Interviewer: The starting design is a nanobody with this sequence: EVKLVESGGGLVQPGGSLRLSCAASGFTFSSWDMGWYRQTPGKQRDLVADIDSFGGTNYGDSVKGRFTISRDNTKNTVYLQMNSLKPEDTAVYYCARLTFFFSRTYNYWGQGTQVTVSS

Its target is a bacterial transcriptional regulator: MADKKIVDEIHKIANRRGNGQLRREIWADQYGVVTRYNLAYINHRLSQGDNGRVIGYDNAHGFHHRHYLGGIEAVDFISFEQIEDCFQKDWTSLRRN

Predicted starting complex, target first:
């Protein structure tokens, strides 16, 4: 296997930012090109299902898809940069007063 | 494409002030944390300041009380106001789009702007 997991991190979200945690897993080939990813925002206060996954983006099972409040949809892949931006926008927009 | 363009560097006397700007494009600016780092030759980039998407700020110990980071989400710009400048502040200053994670491998960086503090 040429792929190597280069990022595997969990970041807890402060109360003032909405609580929960972010998970980031990234795999790359020998040239540094991202081949697999899993981005997740987990918050059990906002989601009853999917082990608390509120927002997710991953390319498991051969296609790129978005997890949103228990739903799953395919997404068009343009670049990993755009996937990261979509993920960031999705979870930061869920903050509520 | 993520782009970060720094400006505002230059030569200044000790005790002087400079204001750095970083114009951002290619991403949803208001959703991302931003930061300023600096680097002298032969050394790693050091944190100067960061500002999160919710307005929280953090500063390196050597600049607390002298430097202020701010952002304007309507202009997609992050600023660094640098007051009471010292010769040890001489460095190339880099703007960064930051992740929330400890690994900074996928941060995006500008090309840098030189700040020189000398009499």
């Amino acid at each position: 296997m040429a792929d190597k997991k280069i990022v595997d991190e969990i970041h807890k979200i402060a109360n003032r930012r909405g609580n929960g945690q972010l998970r980031r897993e990234i795999w790359a080939d020998q040239y540094g090109v991202v081949t697999r990813y899993n981005l997740a925002y987990i918050n059990h206060r906002l989601s009853q299902g999917d082990n608390g996954r509120v927002i997710g983006y991953d390319n498991a099972h051969g296609f790129h898809h978005r997890h949103y409040l228990g739903g799953i949809e395919a997404v068009d892949f343009i670049s990993f940069e755009q996937i990261e931006d979509c993920f960031q926008k999705d979870w930061t927009s869920l903050r509520r007063n | 494409e993520v782009k970060l363009v720094e400006s505002g560097g230059g030569l200044v006397q000790p005790g002087g002030s400079l204001r750095l700007s970083c114009a951002a494009s290619g991403f949803t600016f208001s959703s991302w944390d931003m930061g300023w780092y600096r680097q002298t030759p032969g050394k790693q980039r050091d944190l100067v300041a960061d500002i999160d998407s919710f307005g929280g700020t953090n500063y390196g110990d050597s600049v607390k009380g002298r430097f202020t980071i701010s952002r304007d989400n309507t202009k997609n710009t992050v600023y660094l106001q640098m007051n009471s400048l010292k010769p040890e502040d001489t460095a190339v200053y880099y703007c960064a789009r930051l992740t929330f994670f400890f690994s900074r491998t996928y941060n995006y960086w500008g090309q840098g702007t030189q700040v020189t503090v000398s009499s």

How does the nanobody sit?

Designer: CDR1 lies along a target helix, with binder T28, S31 and W32 against target residues from E84 to T92. Binder D33 and the CDR2 loop face target R16, R17 and R95. The aromatic CDR3 covers the target's strands, making backbone hydrogen bonds to E9 and H11. Numbering is sequential along each chain and follows no antibody scheme. All structures and binding changes here come from a computational model judging predicted interfaces, not from measurement.

Interviewer: What does Y108D do in CDR3?

Designer: It is predicted to impair binding severely. The tyrosine rests against target E81 and hydrogen-bonds to it, whereas the mutant cannot be placed reliably. Aspartate probably both loses that packing and repels the glutamate.

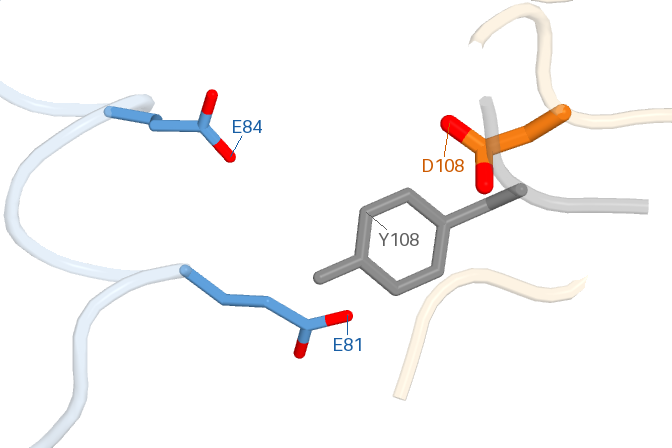
Y108D near target E81 and E84, with the old side chain gray, the new one orange and target residues blue. In every panel, a dashed line is a polar contact in that particular model; the text goes by what most predictions agree on, which may be fewer bonds.

Interviewer: And W32T with S103E?

Designer: The calculation strongly disfavors the pair and yields no dependable pose. Binder W32 packs against target E84 and Q88 and hydrogen-bonds to D85, while the S103 backbone bonds to target E9. Losing the ring or putting an acid beside E9 could each be responsible.

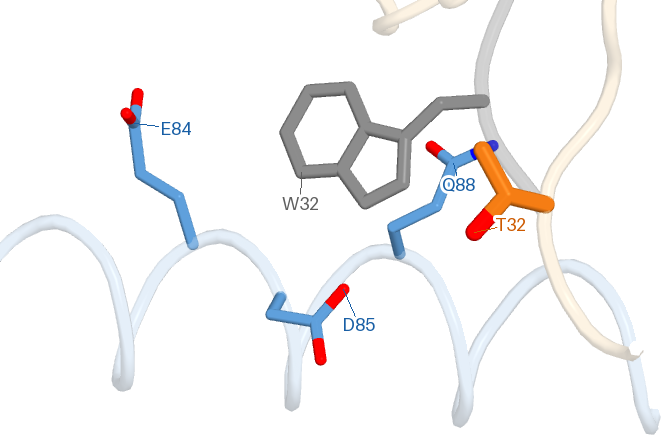
W32T beside target E84, D85 and Q88.

Interviewer: What about S31N with F100L?

Designer: This candidate is predicted to be highly deleterious. Binder S31 hydrogen-bonds to target Q88 and T92, and F100 lies against target H11, L22 and W91. Leucine may fill that space poorly, but the new pose is too uncertain to apportion blame.

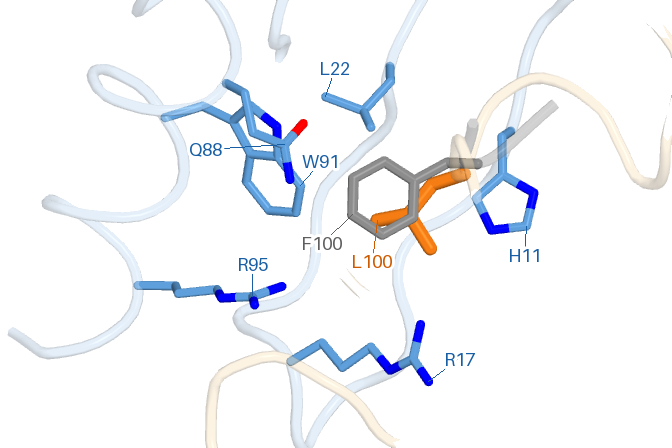
F100L among target H11, R17, L22 and W91.

Interviewer: How do S31V and T105N fare?

Designer: They are predicted to improve binding, giving a new best design so far. Valine gives up the hydrogen bond to target T92, keeps the Q88 contacts and adds packing against K89, whose long hydrocarbon stem may suit it. Binder position 105, in CDR3, has no lasting contact before or after, though the two effects are not separated.

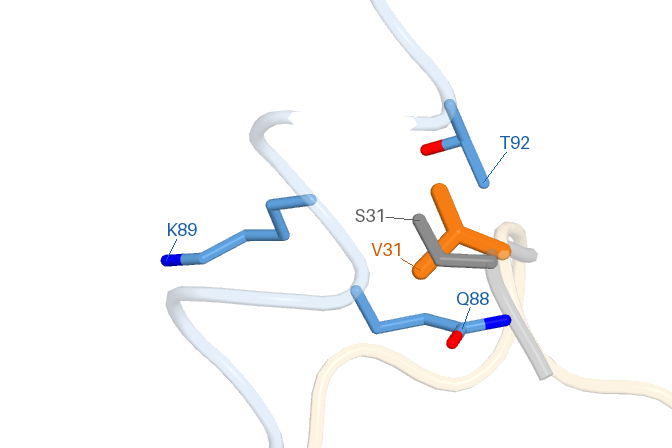
S31V beside target Q88, K89 and T92.

Interviewer: On that background, what does W32S do?

Designer: It is heavily disfavored by the calculation. Tryptophan's hydrogen bond to target D85 and packing on Q88 give way to an unsettled pose. Serine can also donate a hydrogen bond, but it presumably lacks the reach and surface needed here.

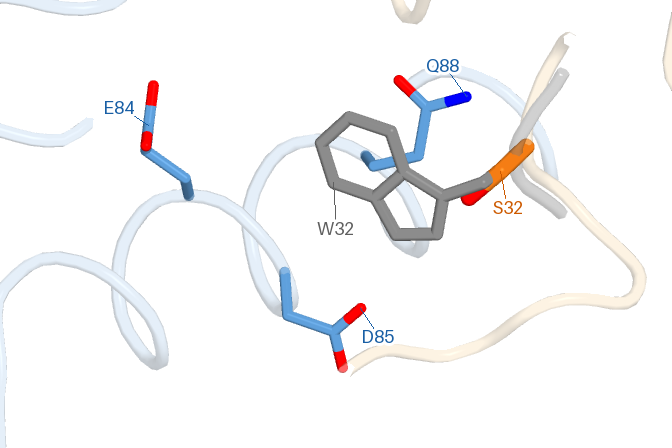
W32S with target E84, D85 and Q88.

Interviewer: And V31E?

Designer: That is predicted to impair binding sharply. Valine sits against target Q88 and K89, and with glutamate no convincing arrangement emerges. A nearby lysine does not guarantee a useful salt bridge, and partly burying the charge may cost too much.

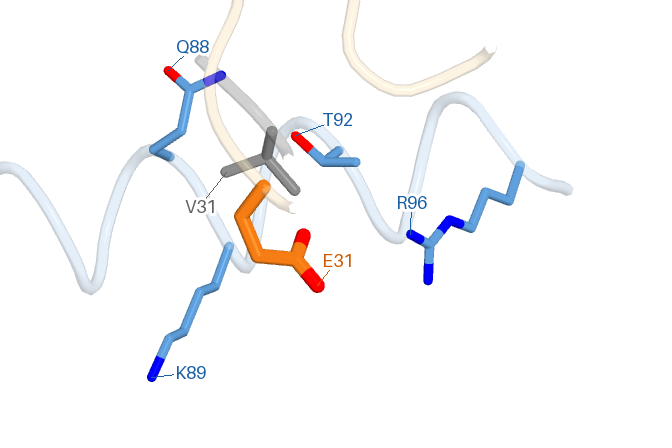
V31E near target Q88, K89, T92 and R96.

Interviewer: What happens with F27H, R97E and F100L together?

Designer: The calculation disfavors them. In CDR1, H27 gains a hydrogen bond to the target's E81 backbone and packs against D85, which phenylalanine only grazes. But R97E removes a CDR3 salt bridge to target E84, and L100 keeps only target L22, losing H11, R17 and W91. Those losses seem to outweigh the gains, including new packing elsewhere in CDR3.

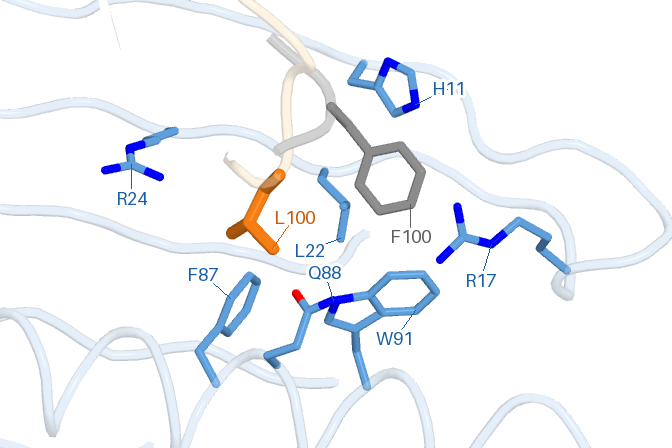
F100L with target H11, R17, L22, R24 and W91.

Interviewer: How about Y106F?

Designer: It is predicted to be neutral and is not kept. Either ring at this CDR3 position rests on target V7, so the hydroxyl appears dispensable.

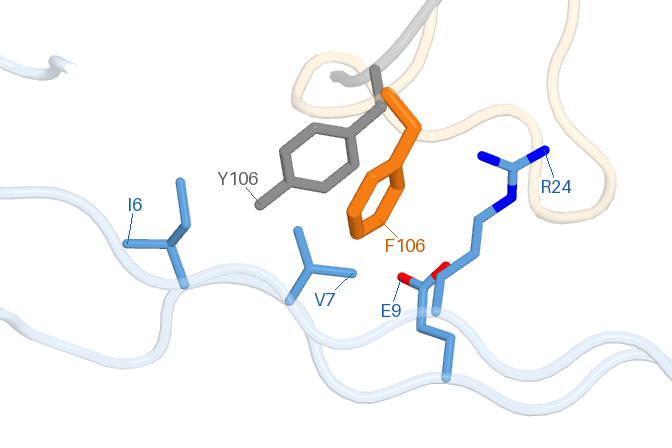
Y106F beside target I6, V7, E9 and R24.

Interviewer: And F100D?

Designer: This mutation is predicted to be very deleterious. Phenylalanine nestles among target H11, R17, L22 and W91, while the aspartate version has no trustworthy pose. Any attraction to R17 apparently cannot replace a large nonpolar surface.

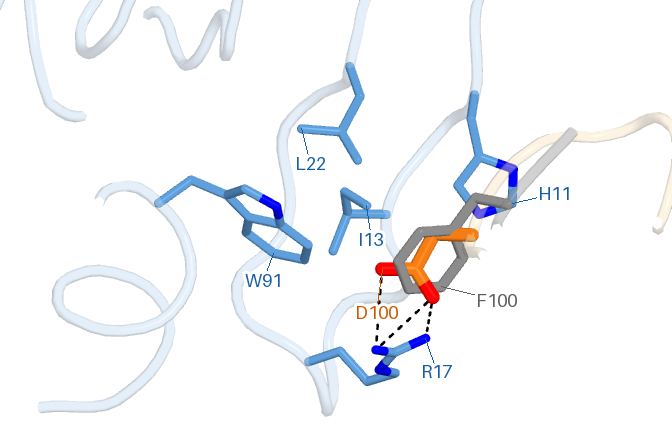
F100D among target H11, I13, R17, L22 and W91.

Interviewer: What does F54D do in CDR2?

Designer: It is favored by the calculation and joins the best design so far. Phenylalanine lies against target R17 and R95, whereas aspartate forms salt bridges with both and with R96. Binder D52 also gains packing against R17. This arginine cluster seems to reward an opposite charge more than a ring.

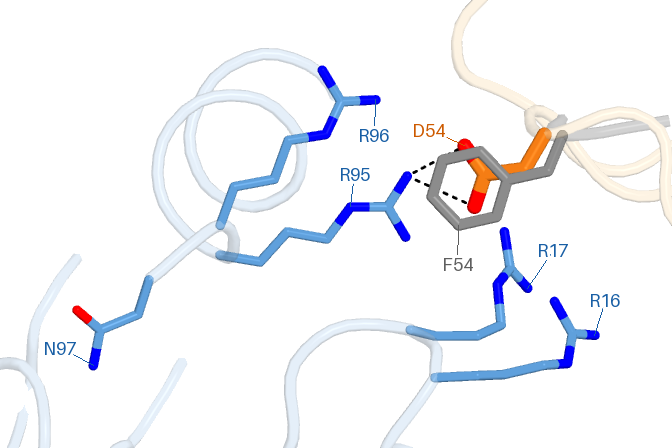
F54D facing target R16, R17, R95 and R96.

Interviewer: What about W32Y with S103A?

Designer: Together they are predicted to impair binding greatly, leaving the pose undetermined. Binder S103 only brushes target E9 at this stage, while W32 engages target E84, D85 and Q88. That makes W32Y the likelier cause, perhaps because tyrosine positions its ring and hydrogen-bond donor differently.

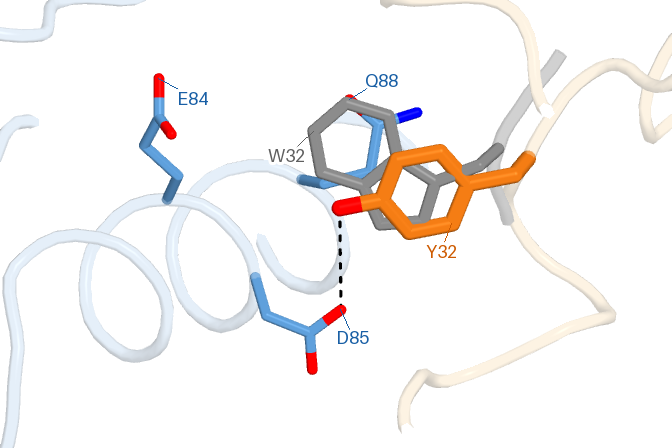
W32Y against target E84, D85 and Q88.

Interviewer: And S53D with R104F?

Designer: The pair is predicted to be roughly neutral and is not adopted. In CDR2, D53 replaces serine's hydrogen bond to target R17 with salt bridges to R17 and R95, and binder S103 gains a hydrogen bond to target E9. Neither residue at CDR3 position 104 holds a steady contact. The contacts don't explain the lack of gain.

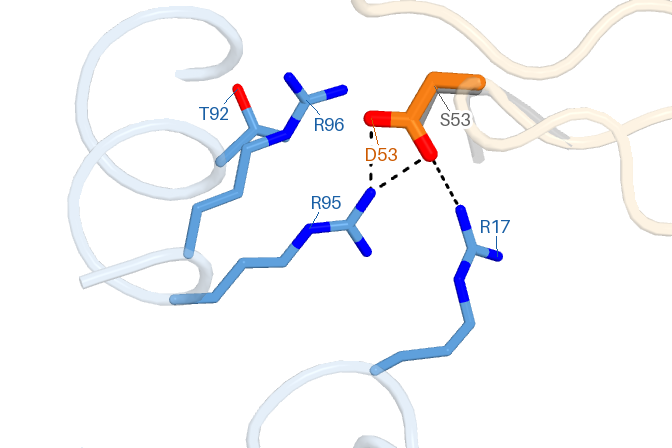
S53D near target R17, T92, R95 and R96.

Interviewer: What about S53D, S103A and R104F?

Designer: This candidate is predicted to be beneficial, and all three mutations enter the best design so far. D53 again bridges target R17 and R95, and F104 still has no steady partner. A103 packs against target V7 and makes a backbone hydrogen bond to E9. Nearby, binder T99 engages target R24, and F100 leaves target H11 and R17 for V7. Only S103A distinguishes this from the previous candidate, so alanine tips the balance in this setting, possibly by reseating CDR3 on the strands.

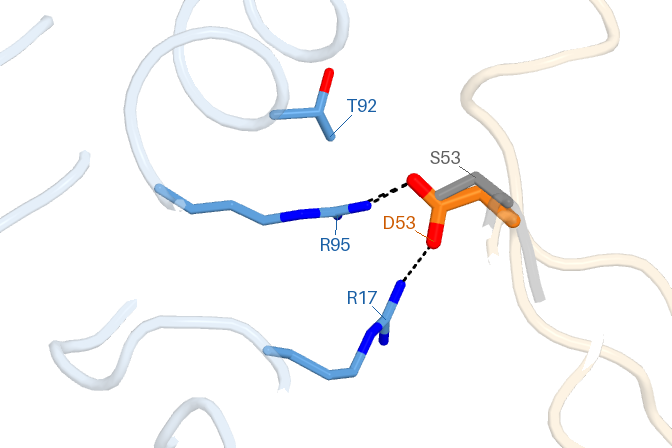
S53D with target R17, T92 and R95.

Interviewer: How do F27L, D53Y and Y108R fare?

Designer: They are disfavored by the calculation. Binder position 27 skims target D85 either way. Y53 trades salt bridges for packing on target R17, T92 and R95 and a hydrogen bond to R95. R108 gains a salt bridge to target E81 but loses the hydrogen bond to E84. Binder R97 and T99 also release target E84 and R24, so the cost may be spread widely.

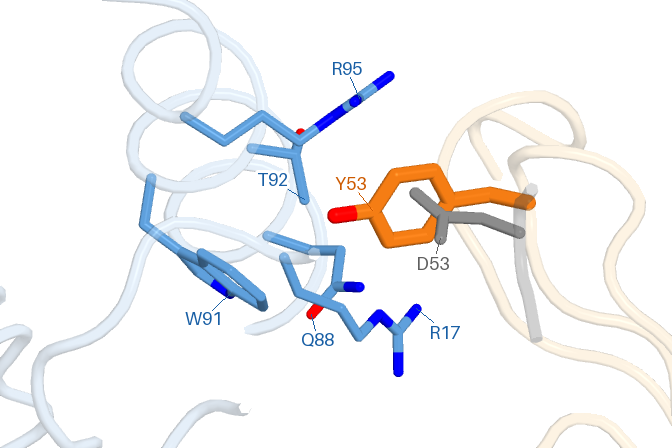
D53Y among target R17, Q88, W91, T92 and R95.

Interviewer: And D33Y with F100N?

Designer: That combination is predicted to be strongly deleterious. Y33 loses the salt bridge to target R17 and hardly reaches the surface. F100 covers target V7, E9, R24 and I26, but asparagine rests only on H11. The pose shifts, and binder D52 loses its bridge to target R16. Either mutation could drive this.

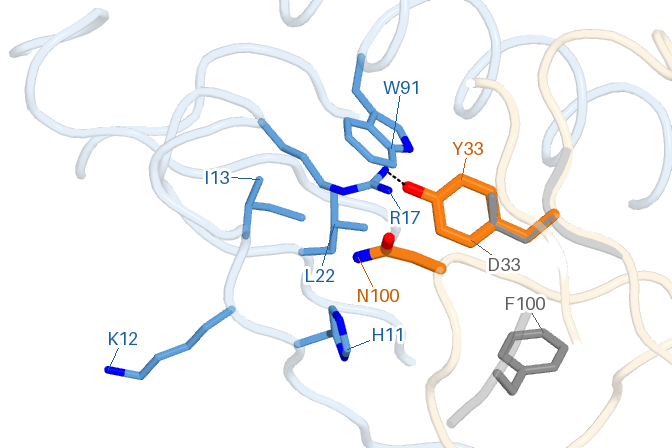
F100N and D33Y near target H11, R17, L22 and W91, with the old binder laid onto the new pose.

Interviewer: What about V31W with D53E?

Designer: The calculation disfavors them by a wide margin, and no clear pose forms. Valine fits against target Q88, K89 and T92, where tryptophan may be too bulky. Glutamate keeps the charge that pairs D53 with target R17 and R95 but adds length. Their separate effects are unknown.

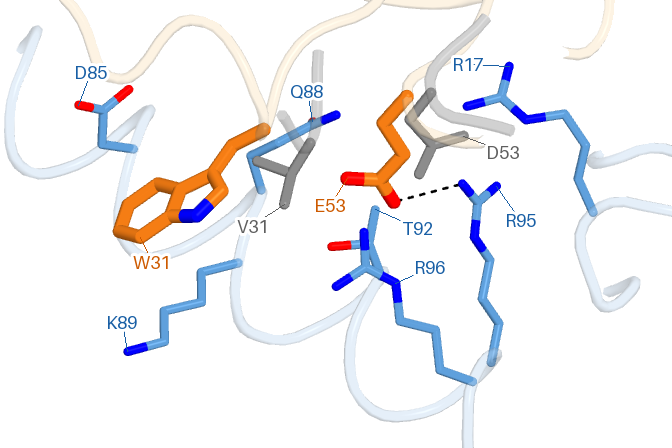
V31W and D53E with target R17, Q88, K89, T92 and R95.

Interviewer: What do D53S and F100P do?

Designer: They are predicted to impair binding. Serine offers a hydrogen bond to target R17 in place of the salt bridges. Proline touches target H11 instead of phenylalanine's broad strand patch, and it restricts the backbone. Binder F101 picks up packing on target E9, L22 and R24, but D52 and R97 lose bridges to target R17 and E84, respectively.

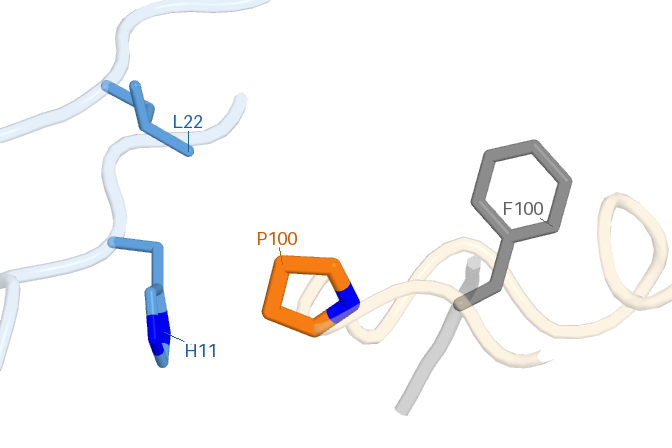
F100P beside target H11 and L22, with the old binder overlaid on the new pose.

Interviewer: And F100D, F102Y and Y106V?

Designer: This set is strongly disfavored by the calculation. D100 reaches target H11 and forms a salt bridge with R17, but abandons the ring's packing. Y102 loses the backbone hydrogen bond to target E9, V106 lets go of target I6 and V7, and the binder shifts. The new charge pairing seems poor compensation for CDR3's hold on the strands.

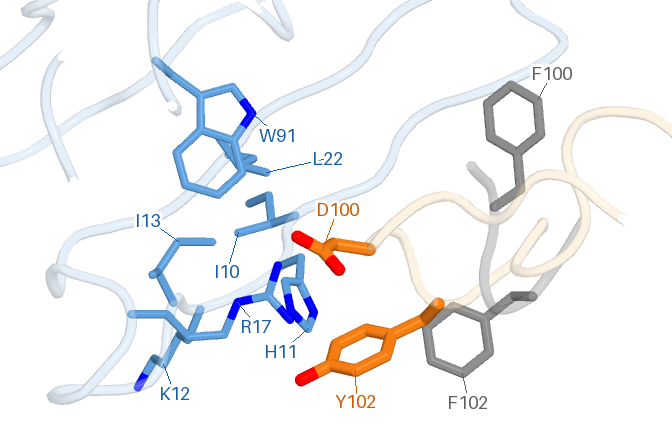
F100D and F102Y near target H11, R17, L22 and W91, with the old binder superposed on the new pose.

Interviewer: Which design comes out best overall?

Designer: The one carrying S31V, S53D, F54D, S103A, R104F and T105N. It is predicted to bind far better than the start, with a confidently modelled interface. Its sequence is: EVKLVESGGGLVQPGGSLRLSCAASGFTFSVWDMGWYRQTPGKQRDLVADIDDDGGTNYGDSVKGRFTISRDNTKNTVYLQMNSLKPEDTAVYYCARLTFFFAFNYNYWGQGTQVTVSS

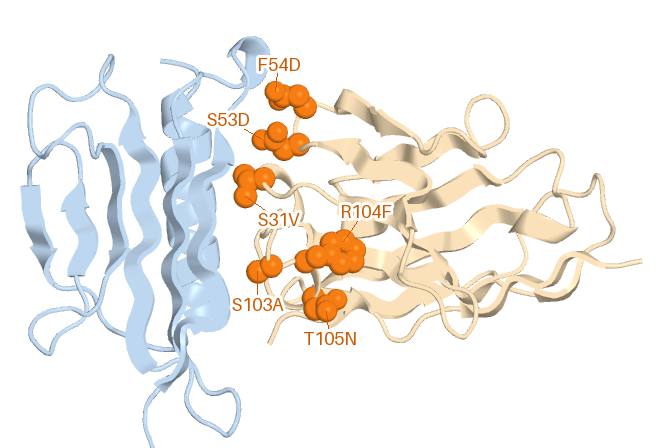
The final complex, with the target pale blue, the binder pale orange and side chains that differ from the start as orange spheres.

Interviewer: So what does this target want from a binder?

Designer: The predictions favor different chemistry on each patch. Along the target helix from E81 to T92, they favor tryptophan at binder position 32 and a compact side chain such as valine at 31, with T28, R97 and Y108 supplying polar contacts. Facing target R16, R17, R95 and R96, they favor aspartates at binder positions 33, 52, 53 and 54. The evidence is clearest at 54, while D53 is favored only in combination.

Over the target's strands, they favor phenylalanine at binder position 100, either tyrosine or phenylalanine at 106, and alanine at 103 alongside D53 and F104, with the CDR3 backbone hydrogen-bonding to target E9. They argue against shrinking W32 or placing acids at binder positions 31, 100 or 108. The same phenylalanine-to-aspartate swap is favored at 54 and strongly disfavored at 100, which suggests putting negative charge at the arginine cluster and keeping rings where the interface depends on packing.